Q: The target is a glutamyl-tRNA amidotransferase from Chloroflexota, possibly one domain of it, and the binder is a 93-residue minibinder. The two sequences are these.
Target: MLAKDEPRKAALRMLTAAIKNADIEAGSELTEGDLLVVVQRQVKQRRESIEEFRKGGRDDLAEREEAELEAFAGYLPKEADRGEISEAAHLTIKETGASGPRDIGKVMPLLIKQFQGRADGRVISEIVRELLG
Starting binder: PSEMEEAIEKMNEVDKQITNFFLEEADEFVDKLVEAIKRGDPEEIKRAREDLAEFLKNALKDLTEIGRDYGLDDSVVETYIYRRVARQAYRRQ

Predicted starting complex, target first:
């Protein structure tokens, strides 16, 4: 219990700070999508730190960061896999009547909104280009 | 920095991603038009020009709507996009 609580407490502190900073910057109440993006950015930063620690031979620090990341990630919806994105892209292409690469501008804003915080816009565009093209 | 660029810095992440998608993708449509012009095929040039025009119509619709949420006149958004298109075409010649 106590050994697992330190990573959870650290993750909660980071989440609280990230939300507070986002609230200050926005000047207004954050949307649910805004909060998810803030949390996802924190997860990405922790993953980058883990990679650097392992490159530097500091597996002890990397393991601690991974425990904090795992506790922190529990506050996120799971990232969308390519199958989920592809299915949504198929439906959006059908709904919009998009028929080729020229129509990518009709599709992408809808999918970016749909997957905010759950998928990278570049992954979405890669899948859409494959389907339109 | 321009008024448009200042607004982009203040955008929430969804609006920023949509805005950047349209700006970057406009460059791609311009590149296709410039390449068609260099190849000199009248049908390819016609199609590339029509594709760019249709894409910009969609981009302007969405980006002016987003820009209004950040205090931008539609003309500021339109000018910024057309200047970007011109700059990309010049760079690629």
């Amino acid at each position: 219990m106590l050994a697992k609580d330190e990573p959870r407490k650290a993750a909660l502190r980071m989440l609280t700070a990230a939300i507070k900073n986002a609230d200050i910057e926005a000047g207004s109440e954050l949307t649910e999508g805004d909060l998810l993006v803030v949390v996802q950015r924190q997860v990405k930063q922790r993953r980058e730190s883990i990679e650097e620690f392992r490159k530097g031979g500091r597996d002890d620090l990397a393991e601690r960061e991974e425990a904090e990341l795992e506790a922190f990630a529990g506050y996120l919806p799971k990232e969308a896999d390519r199958g989920e994105i592809s299915e949504a892209a198929h439906l959006t292409i059908k709904e919009t009547g998009a028929s080729g690469p020229r129509d990518i501008g009709k599709v992408m804003p809808l999918l970016i909104k749909q997957f905010q915080g759950r998928a990278d816009g570049r992954v979405i565009s890669e899948i859409v280009r494959e389907l339109l093209g | 920095p321009s008024e448009m660029e200042e607004a982009i810095e203040k955008m929430n992440e969804v609006d920023k991603q949509i805005t950047n998608f349209f700006l970057e993708e406009a460059d791609e449509f311009v590149d296709k038009l410039v390449e068609a012009i260099k190849r000199g095929d009248p049908e390819e040039i016609k199609r590339a020009r029509e594709d760019l025009a249709e894409f910009l119509k969609n981009a302007l619709k969405d980006l002016t709507e987003i820009g209004r949420d950040y205090g931008l006149d539609d003309s500021v958004v339109e000018t910024y996009i057309y200047r970007r298109v011109a700059r990309q075409a010049y760079r690629r010649q």
Where do they meet, and what kind of evidence is this?

A: The binder uses two helices, helix 2 and helix 3. On the target, the core of the site is the helical stretch from Pro101 to Lys113, joined by residues around Gly33 to Val37, the loops near Thr31 and Gln116 to Ala119, and Arg129. In the starting model, the binder's Ile18, Phe21, Phe22 and Phe29 form a greasy stripe along helix 2. Charged binder residues surround it: Glu13 pairs with the target's Arg41, Glu25 with Arg129 and Asp51 with Arg102. All of this is computed: the structures are predicted, the verdicts on binding come from scoring those predicted interfaces, and nothing here is measured.

Q: Step 1 is p.Asp51Tyr, on helix 3. How does it fare?

A: The mutant is predicted to bind worse, so the starting design remains the running best. Asp51 lies against the target's Arg102 and forms a salt bridge with it. Tyrosine is large and aromatic but carries no charge, so that salt bridge cannot form. Its loss probably contributes, though the model gives no trustworthy placement for the mutant, and its new contacts can't be read.

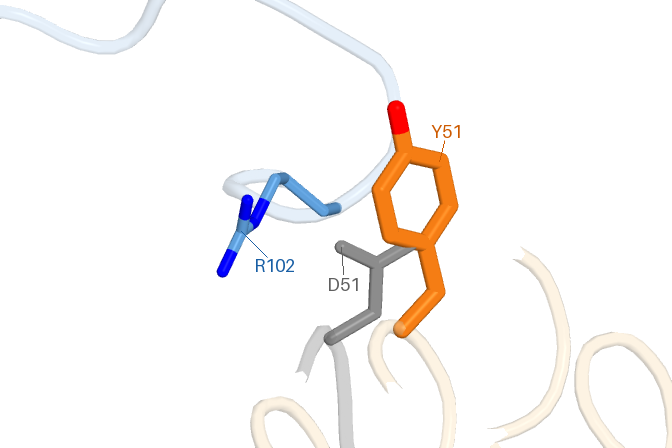
Close-up of p.Asp51Tyr beside the target's Arg102, with the old side chain in gray, the new one in orange and the target residue in blue. These views use one predicted model apiece and draw its polar contacts as dashes; the description keeps to bonds found in a majority of the models.

Q: Step 2 is p.Ile18Asp, in the middle of helix 2. What happens there?

A: It is predicted to bind far worse and is dropped. Ile18 sits against the target's Pro109, Ile112 and Lys113, a largely greasy patch. Aspartate is smaller and negatively charged, and burying a charge against proline and isoleucine is likely to be costly. The prediction finds no reliable pose for this variant, so even the nearby Lys113 can't be shown to compensate.

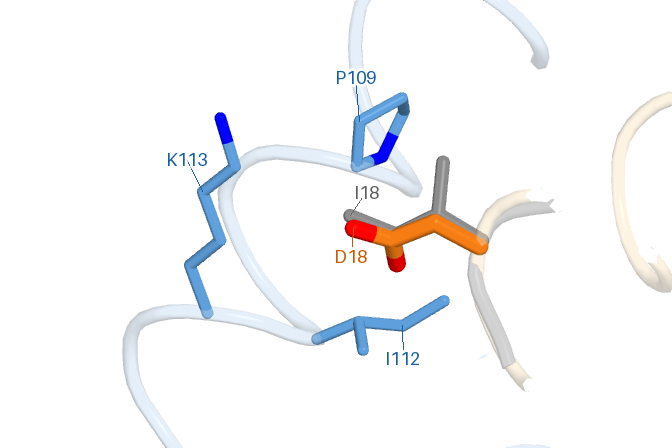
Close-up of p.Ile18Asp, laid onto the earlier design's pose, near the target's Pro109, Ile112 and Lys113.

Q: Step 3 is p.Glu13Ile, near the start of helix 2. Does the site accept it?

A: No: the variant is predicted to bind far worse, and Glu13 stays. Glu13 touches the target's Val37 and forms a salt bridge with Arg41. Isoleucine might seem a fair partner for Val37, but it can't pair with Arg41. Whether the lost charge or the bulky, greasy replacement does the damage is unclear, because the binder has no dependable placement in this model.

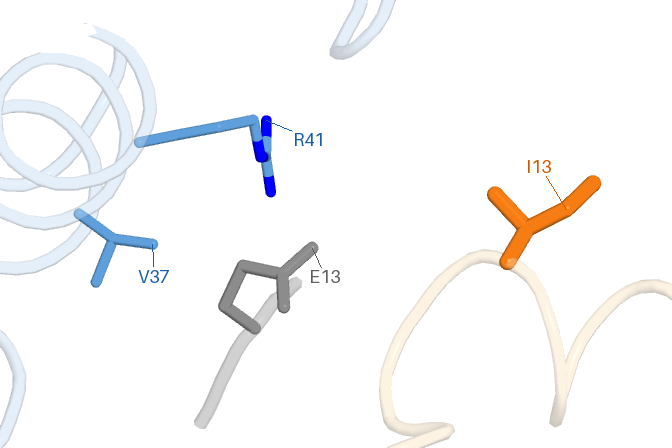
Close-up of p.Glu13Ile, laid onto the earlier design's pose, near the target's Val37 and Arg41.

Q: Step 4 turns to helix 3 with p.Phe55Tyr. What does the added hydroxyl do?

A: Very little: predicted binding is about the same, and the mutation is not carried forward. Phe55 rests on the target's Gly105, while Tyr55 leans on Ile104 instead. Around it, the binder's Phe29 picks up Pro101, but Val14 loses Lys113 and Phe21 loses Gly105. Tyrosine keeps the aromatic ring, which may be why the change is tolerated.

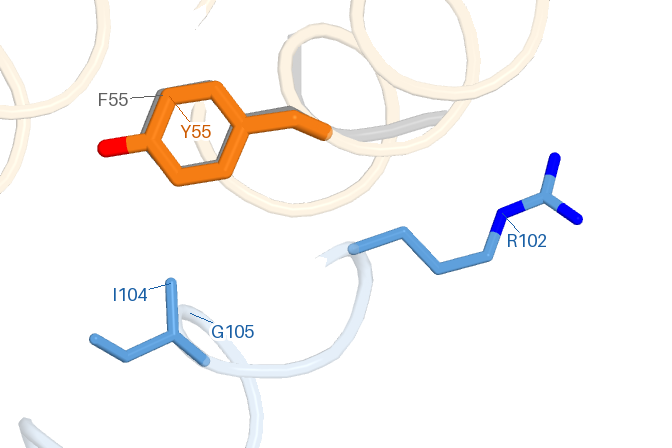
Close-up of p.Phe55Tyr near the target's Arg102, Ile104 and Gly105.

Q: Step 5 returns to position 18, this time with p.Ile18Leu. Does the shape of the greasy side chain matter?

A: Not noticeably; the mutant is predicted to bind about as well as the running best, which is left unchanged. Leu18 meets the same three target residues as Ile18: Pro109, Ile112 and Lys113. The pose does shift, costing Glu13 its salt bridge with Arg41 and Phe22 its contact with Gly105. Leucine is as greasy as isoleucine and similar in size, which fits the even result.

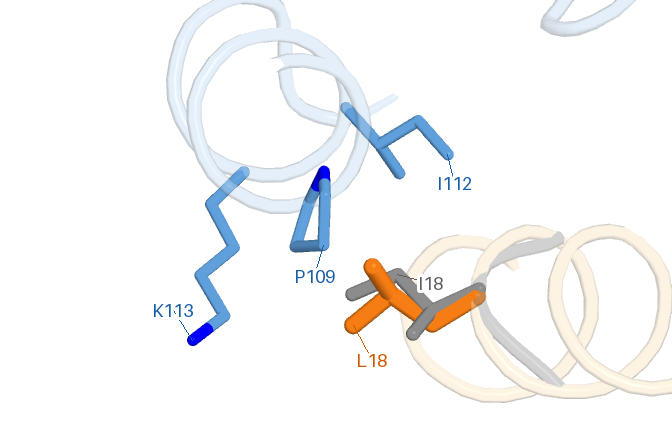
Close-up of p.Ile18Leu, with the old binder laid onto the new pose, near the target's Pro109, Ile112 and Lys113.

Q: Step 6 is p.Phe21Tyr, on the greasy face of helix 2. What is the verdict?

A: It is predicted to bind worse, and Phe21 is retained. Phe21 nestles against the target's Ile104, Gly105 and Met108. Tyr21 keeps Met108 and reaches Ile112, but gives up Ile104 and Gly105. Elsewhere the binder's Glu50 gains a salt bridge with Arg102, and Glu54 touches Arg102 while coming close to the like-charged Asp103. The polar hydroxyl probably suits this greasy pocket poorly, and the new salt bridge doesn't make up for it.

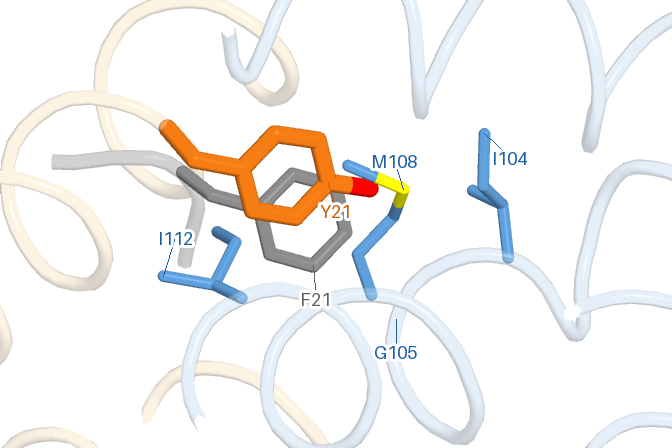
Close-up of p.Phe21Tyr near the target's Ile104, Gly105, Met108 and Ile112.

Q: Step 7 tries p.Phe21Gln at the same position. How does a polar, non-aromatic side chain do?

A: This one is predicted to bind far worse, so the running best still has Phe21. Glutamine has neither the ring nor the greasy surface that phenylalanine offers Ile104, Gly105 and Met108. That loss is the likely reason, although the mutant has no confident pose to show what replaces those contacts.

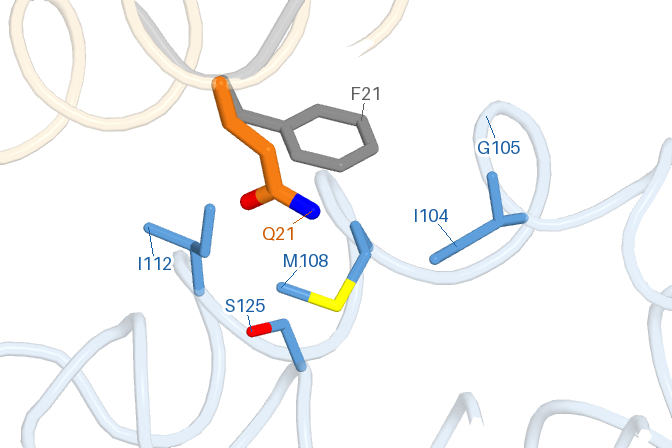
Close-up of p.Phe21Gln, laid onto the earlier design's pose, near the target's Ile104, Gly105, Met108, Ile112 and Ser125.

Q: Step 8 goes back to position 51 with p.Asp51Lys. What does reversing the charge do?

A: The mutant is predicted to bind far worse and is rejected. Asp51 is the negative partner of the target's Arg102. Lysine puts a positive charge near another positive charge, so repulsion probably replaces attraction. The modelled complex is too uncertain to show where Lys51 ends up.

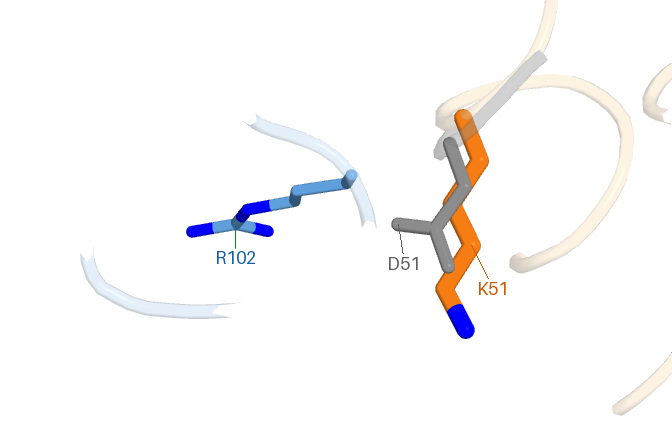
Close-up of p.Asp51Lys beside the target's Arg102.

Q: Step 9 is p.Gln17Tyr, on helix 2. Is there room for an aromatic ring?

A: Apparently not: it is predicted to bind far worse, and Gln17 stays. In the running best, Gln17 only grazes the target's Ile112 and Gly121, so there is little contact to lose. Tyrosine is much bulkier, and a clash is a plausible cause. That remains a guess, since the prediction can't place this variant with confidence.

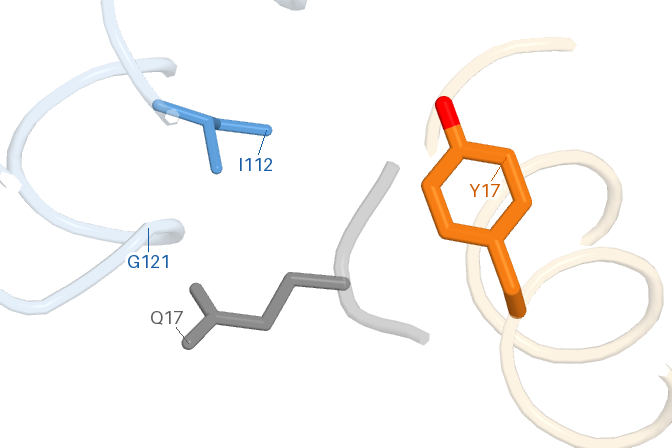
Close-up of p.Gln17Tyr, laid onto the earlier design's pose, near the target's Ile112 and Gly121.

Q: Step 10 is p.Phe21Trp. Does a larger ring fill the pocket better?

A: It is predicted to bind worse, and the running best is still the starting design. Tryptophan is aromatic and largely greasy, so its character is close to that of phenylalanine. Its extra size is the likelier problem in the space beside Ile104, Gly105 and Met108. No firm pose emerges, so the misfit is inferred rather than seen.

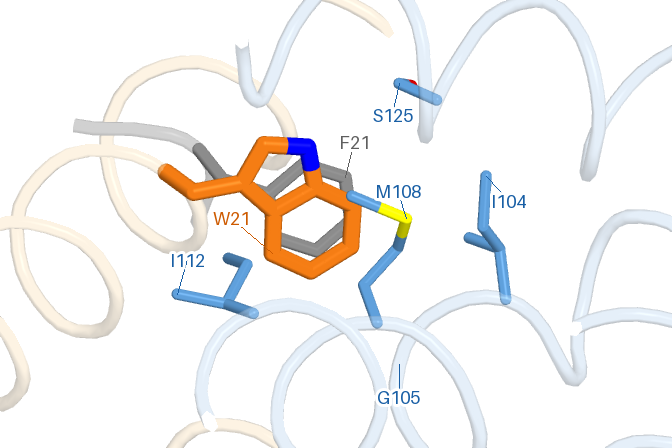
Close-up of p.Phe21Trp near the target's Ile104, Gly105, Met108, Ile112 and Ser125.

Q: Step 11 revisits position 13 with p.Glu13Ser. What does a small, neutral, polar residue do there?

A: It is predicted to bind better, and Ser13 is carried forward in a new running best. Ser13 still touches the target's Val37, but the salt bridge with Arg41 is gone, so that pairing is evidently not essential. The binder's Gln17 now sits more firmly on Ile112, while Glu54 comes near the like-charged Asp103. Serine's small size may let this end of the helix settle more easily, but the contacts don't fully explain the gain.

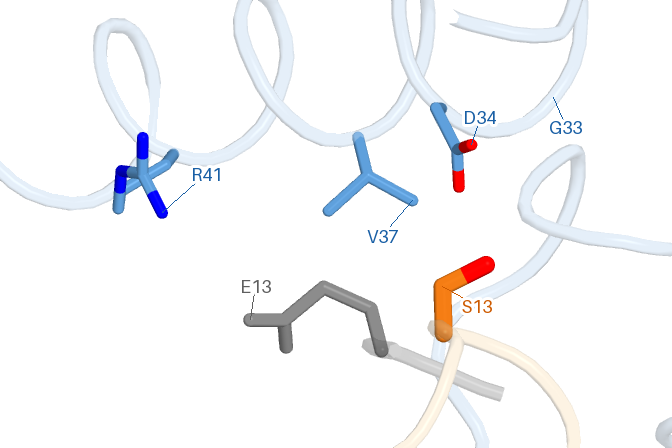
Close-up of p.Glu13Ser near the target's Gly33, Asp34, Val37 and Arg41.

Q: Step 12, on the design with Ser13, is p.Glu25Asp. The charge is the same and the side chain shorter. Is that enough?

A: No, it is predicted to bind far worse, and Glu25 is kept. Glu25 touches the target's Ile104 and forms a salt bridge with Arg129. Aspartate has the right charge but is one carbon shorter, so it probably can't span the same distance. The absence of a reliable pose leaves that unconfirmed.

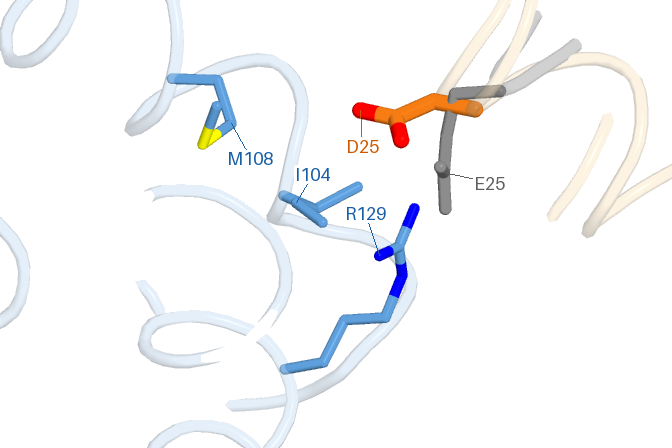
Close-up of p.Glu25Asp, laid onto the earlier design's pose, near the target's Ile104, Met108 and Arg129.

Q: Step 13 repeats p.Phe55Tyr, now alongside Ser13. Is the answer the same as before?

A: This time the mutant is predicted to bind worse, so Phe55 remains. In the current running best, Phe55 touches both Ile104 and Gly105 of the target; Tyr55 keeps only Ile104. The binder's Glu54 also moves away from Asp103, which should help if anything. The lost Gly105 contact may matter, but an earlier loss of it at this position cost nothing noticeable, so the effect seems to depend on the surrounding design.

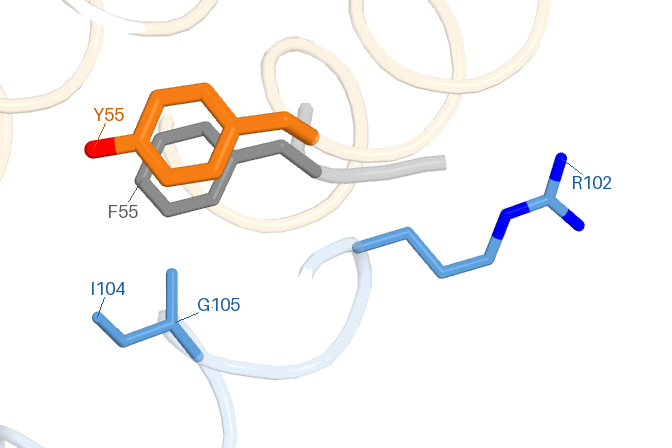
Close-up of p.Phe55Tyr in the design with Ser13, near the target's Arg102, Ile104 and Gly105.

Q: Step 14 is p.Phe22Tyr, on helix 2. What does it change?

A: Predicted binding is about the same, and the running best keeps Phe22. Phe22 lies on the target's Gly105 and Pro109; Tyr22 holds on to Pro109 only. Near the start of the helix, the binder's Asn12 gains a hydrogen bond to the backbone of the target's Glu29 and a contact with Thr31, and Ser13 hydrogen-bonds to Thr31. Against that, Ser13 leaves Val37 and Ile18 leaves Pro109. These gains and losses seem roughly to cancel.

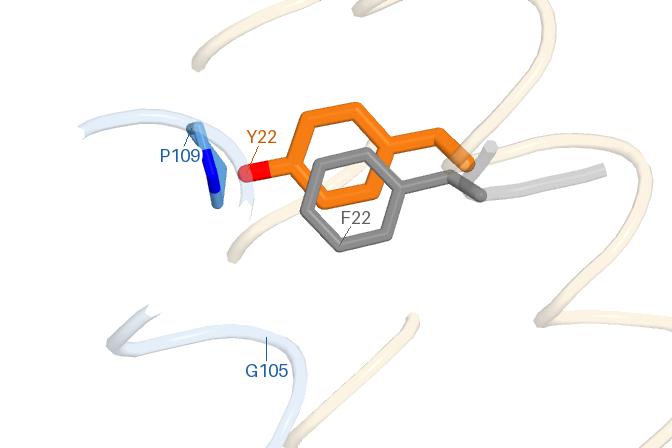
Close-up of p.Phe22Tyr near the target's Gly105 and Pro109.

Q: Step 15 is p.Gln17Asp. Can a small, charged residue take over from Gln17?

A: It is predicted to bind far worse, and Gln17 stays. In the running best, Gln17 touches Ile112 and its side chain hydrogen-bonds to the backbone of the target's Gly121. Aspartate is shorter and brings a negative charge next to a greasy isoleucine, a poor exchange in all likelihood. Once more, the mutant's own contacts can't be read with confidence.

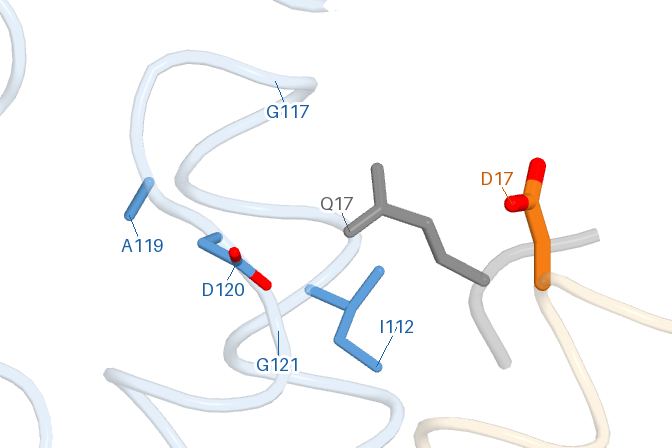
Close-up of p.Gln17Asp, laid onto the earlier design's pose, near the target's Ile112, Gly117, Ala119, Asp120 and Gly121.

Q: Step 16 is p.Asn58Asp, on helix 3. What does a negative charge do here?

A: It is predicted to bind better, and Asp58 joins Ser13 in the running best. Asn58 has only a marginal contact with the target's Gly105 and Lys106. Asp58 sits against both and forms a salt bridge with Lys106. Glu54 also pairs with Lys106, and Val14 reaches Thr31. Opposite charges attracting is the likely reason, as asparagine is similar in size but neutral.

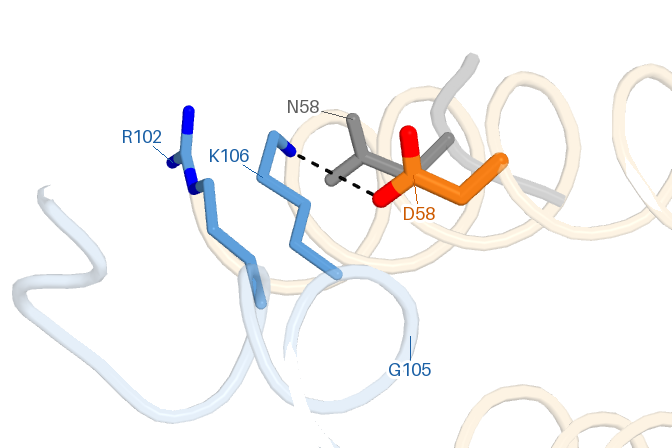
Close-up of p.Asn58Asp near the target's Arg102, Gly105 and Lys106.

Q: Which design comes out on top, and how does it differ from the start?

A: It is the design from step 16, which carries two mutations, p.Glu13Ser and p.Asn58Asp. It is predicted to bind far better than the starting design, and its modelled interface is confident.
Final binder: PSEMEEAIEKMNSVDKQITNFFLEEADEFVDKLVEAIKRGDPEEIKRAREDLAEFLKDALKDLTEIGRDYGLDDSVVETYIYRRVARQAYRRQ

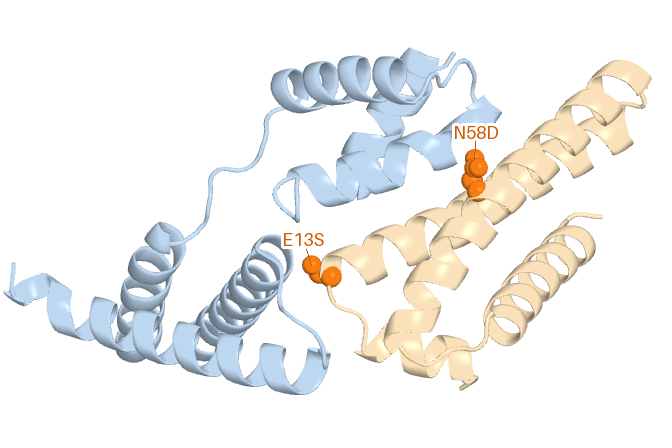
The whole final complex, with the target in pale blue, the binder in pale orange, and the side chains that differ from the start, Ser13 and Asp58, as orange spheres.

Q: What does this target want from a binder?

A: The predictions favor a greasy stripe on helix 2 flanked by well-placed negative charges. Position 18 wants a greasy, medium-sized side chain against Pro109, Ile112 and Lys113: isoleucine and leucine do equally well, and aspartate fails. Position 21 wants phenylalanine itself, since tyrosine, tryptophan and glutamine all fall short. Positions 22 and 55 suit an aromatic ring; tyrosine is tolerated at 22, but at 55 its effect depends on the rest of the design.

The target's positive residues reward acids of the right length. Asp51 serves Arg102, Glu25 serves Arg129, where the shorter aspartate fails, and Asp58 serves Lys106. An acid is not useful everywhere, though: at position 13, serine is favored over glutamate despite the lost salt bridge, and isoleucine does badly. Position 17 favors glutamine over both tyrosine and aspartate.

What to avoid, then, is charge in the greasy center, a positive side chain facing Arg102, and extra bulk at positions 17 and 21. These remain lessons from predictions, and only experiments can show whether any of these designs really binds.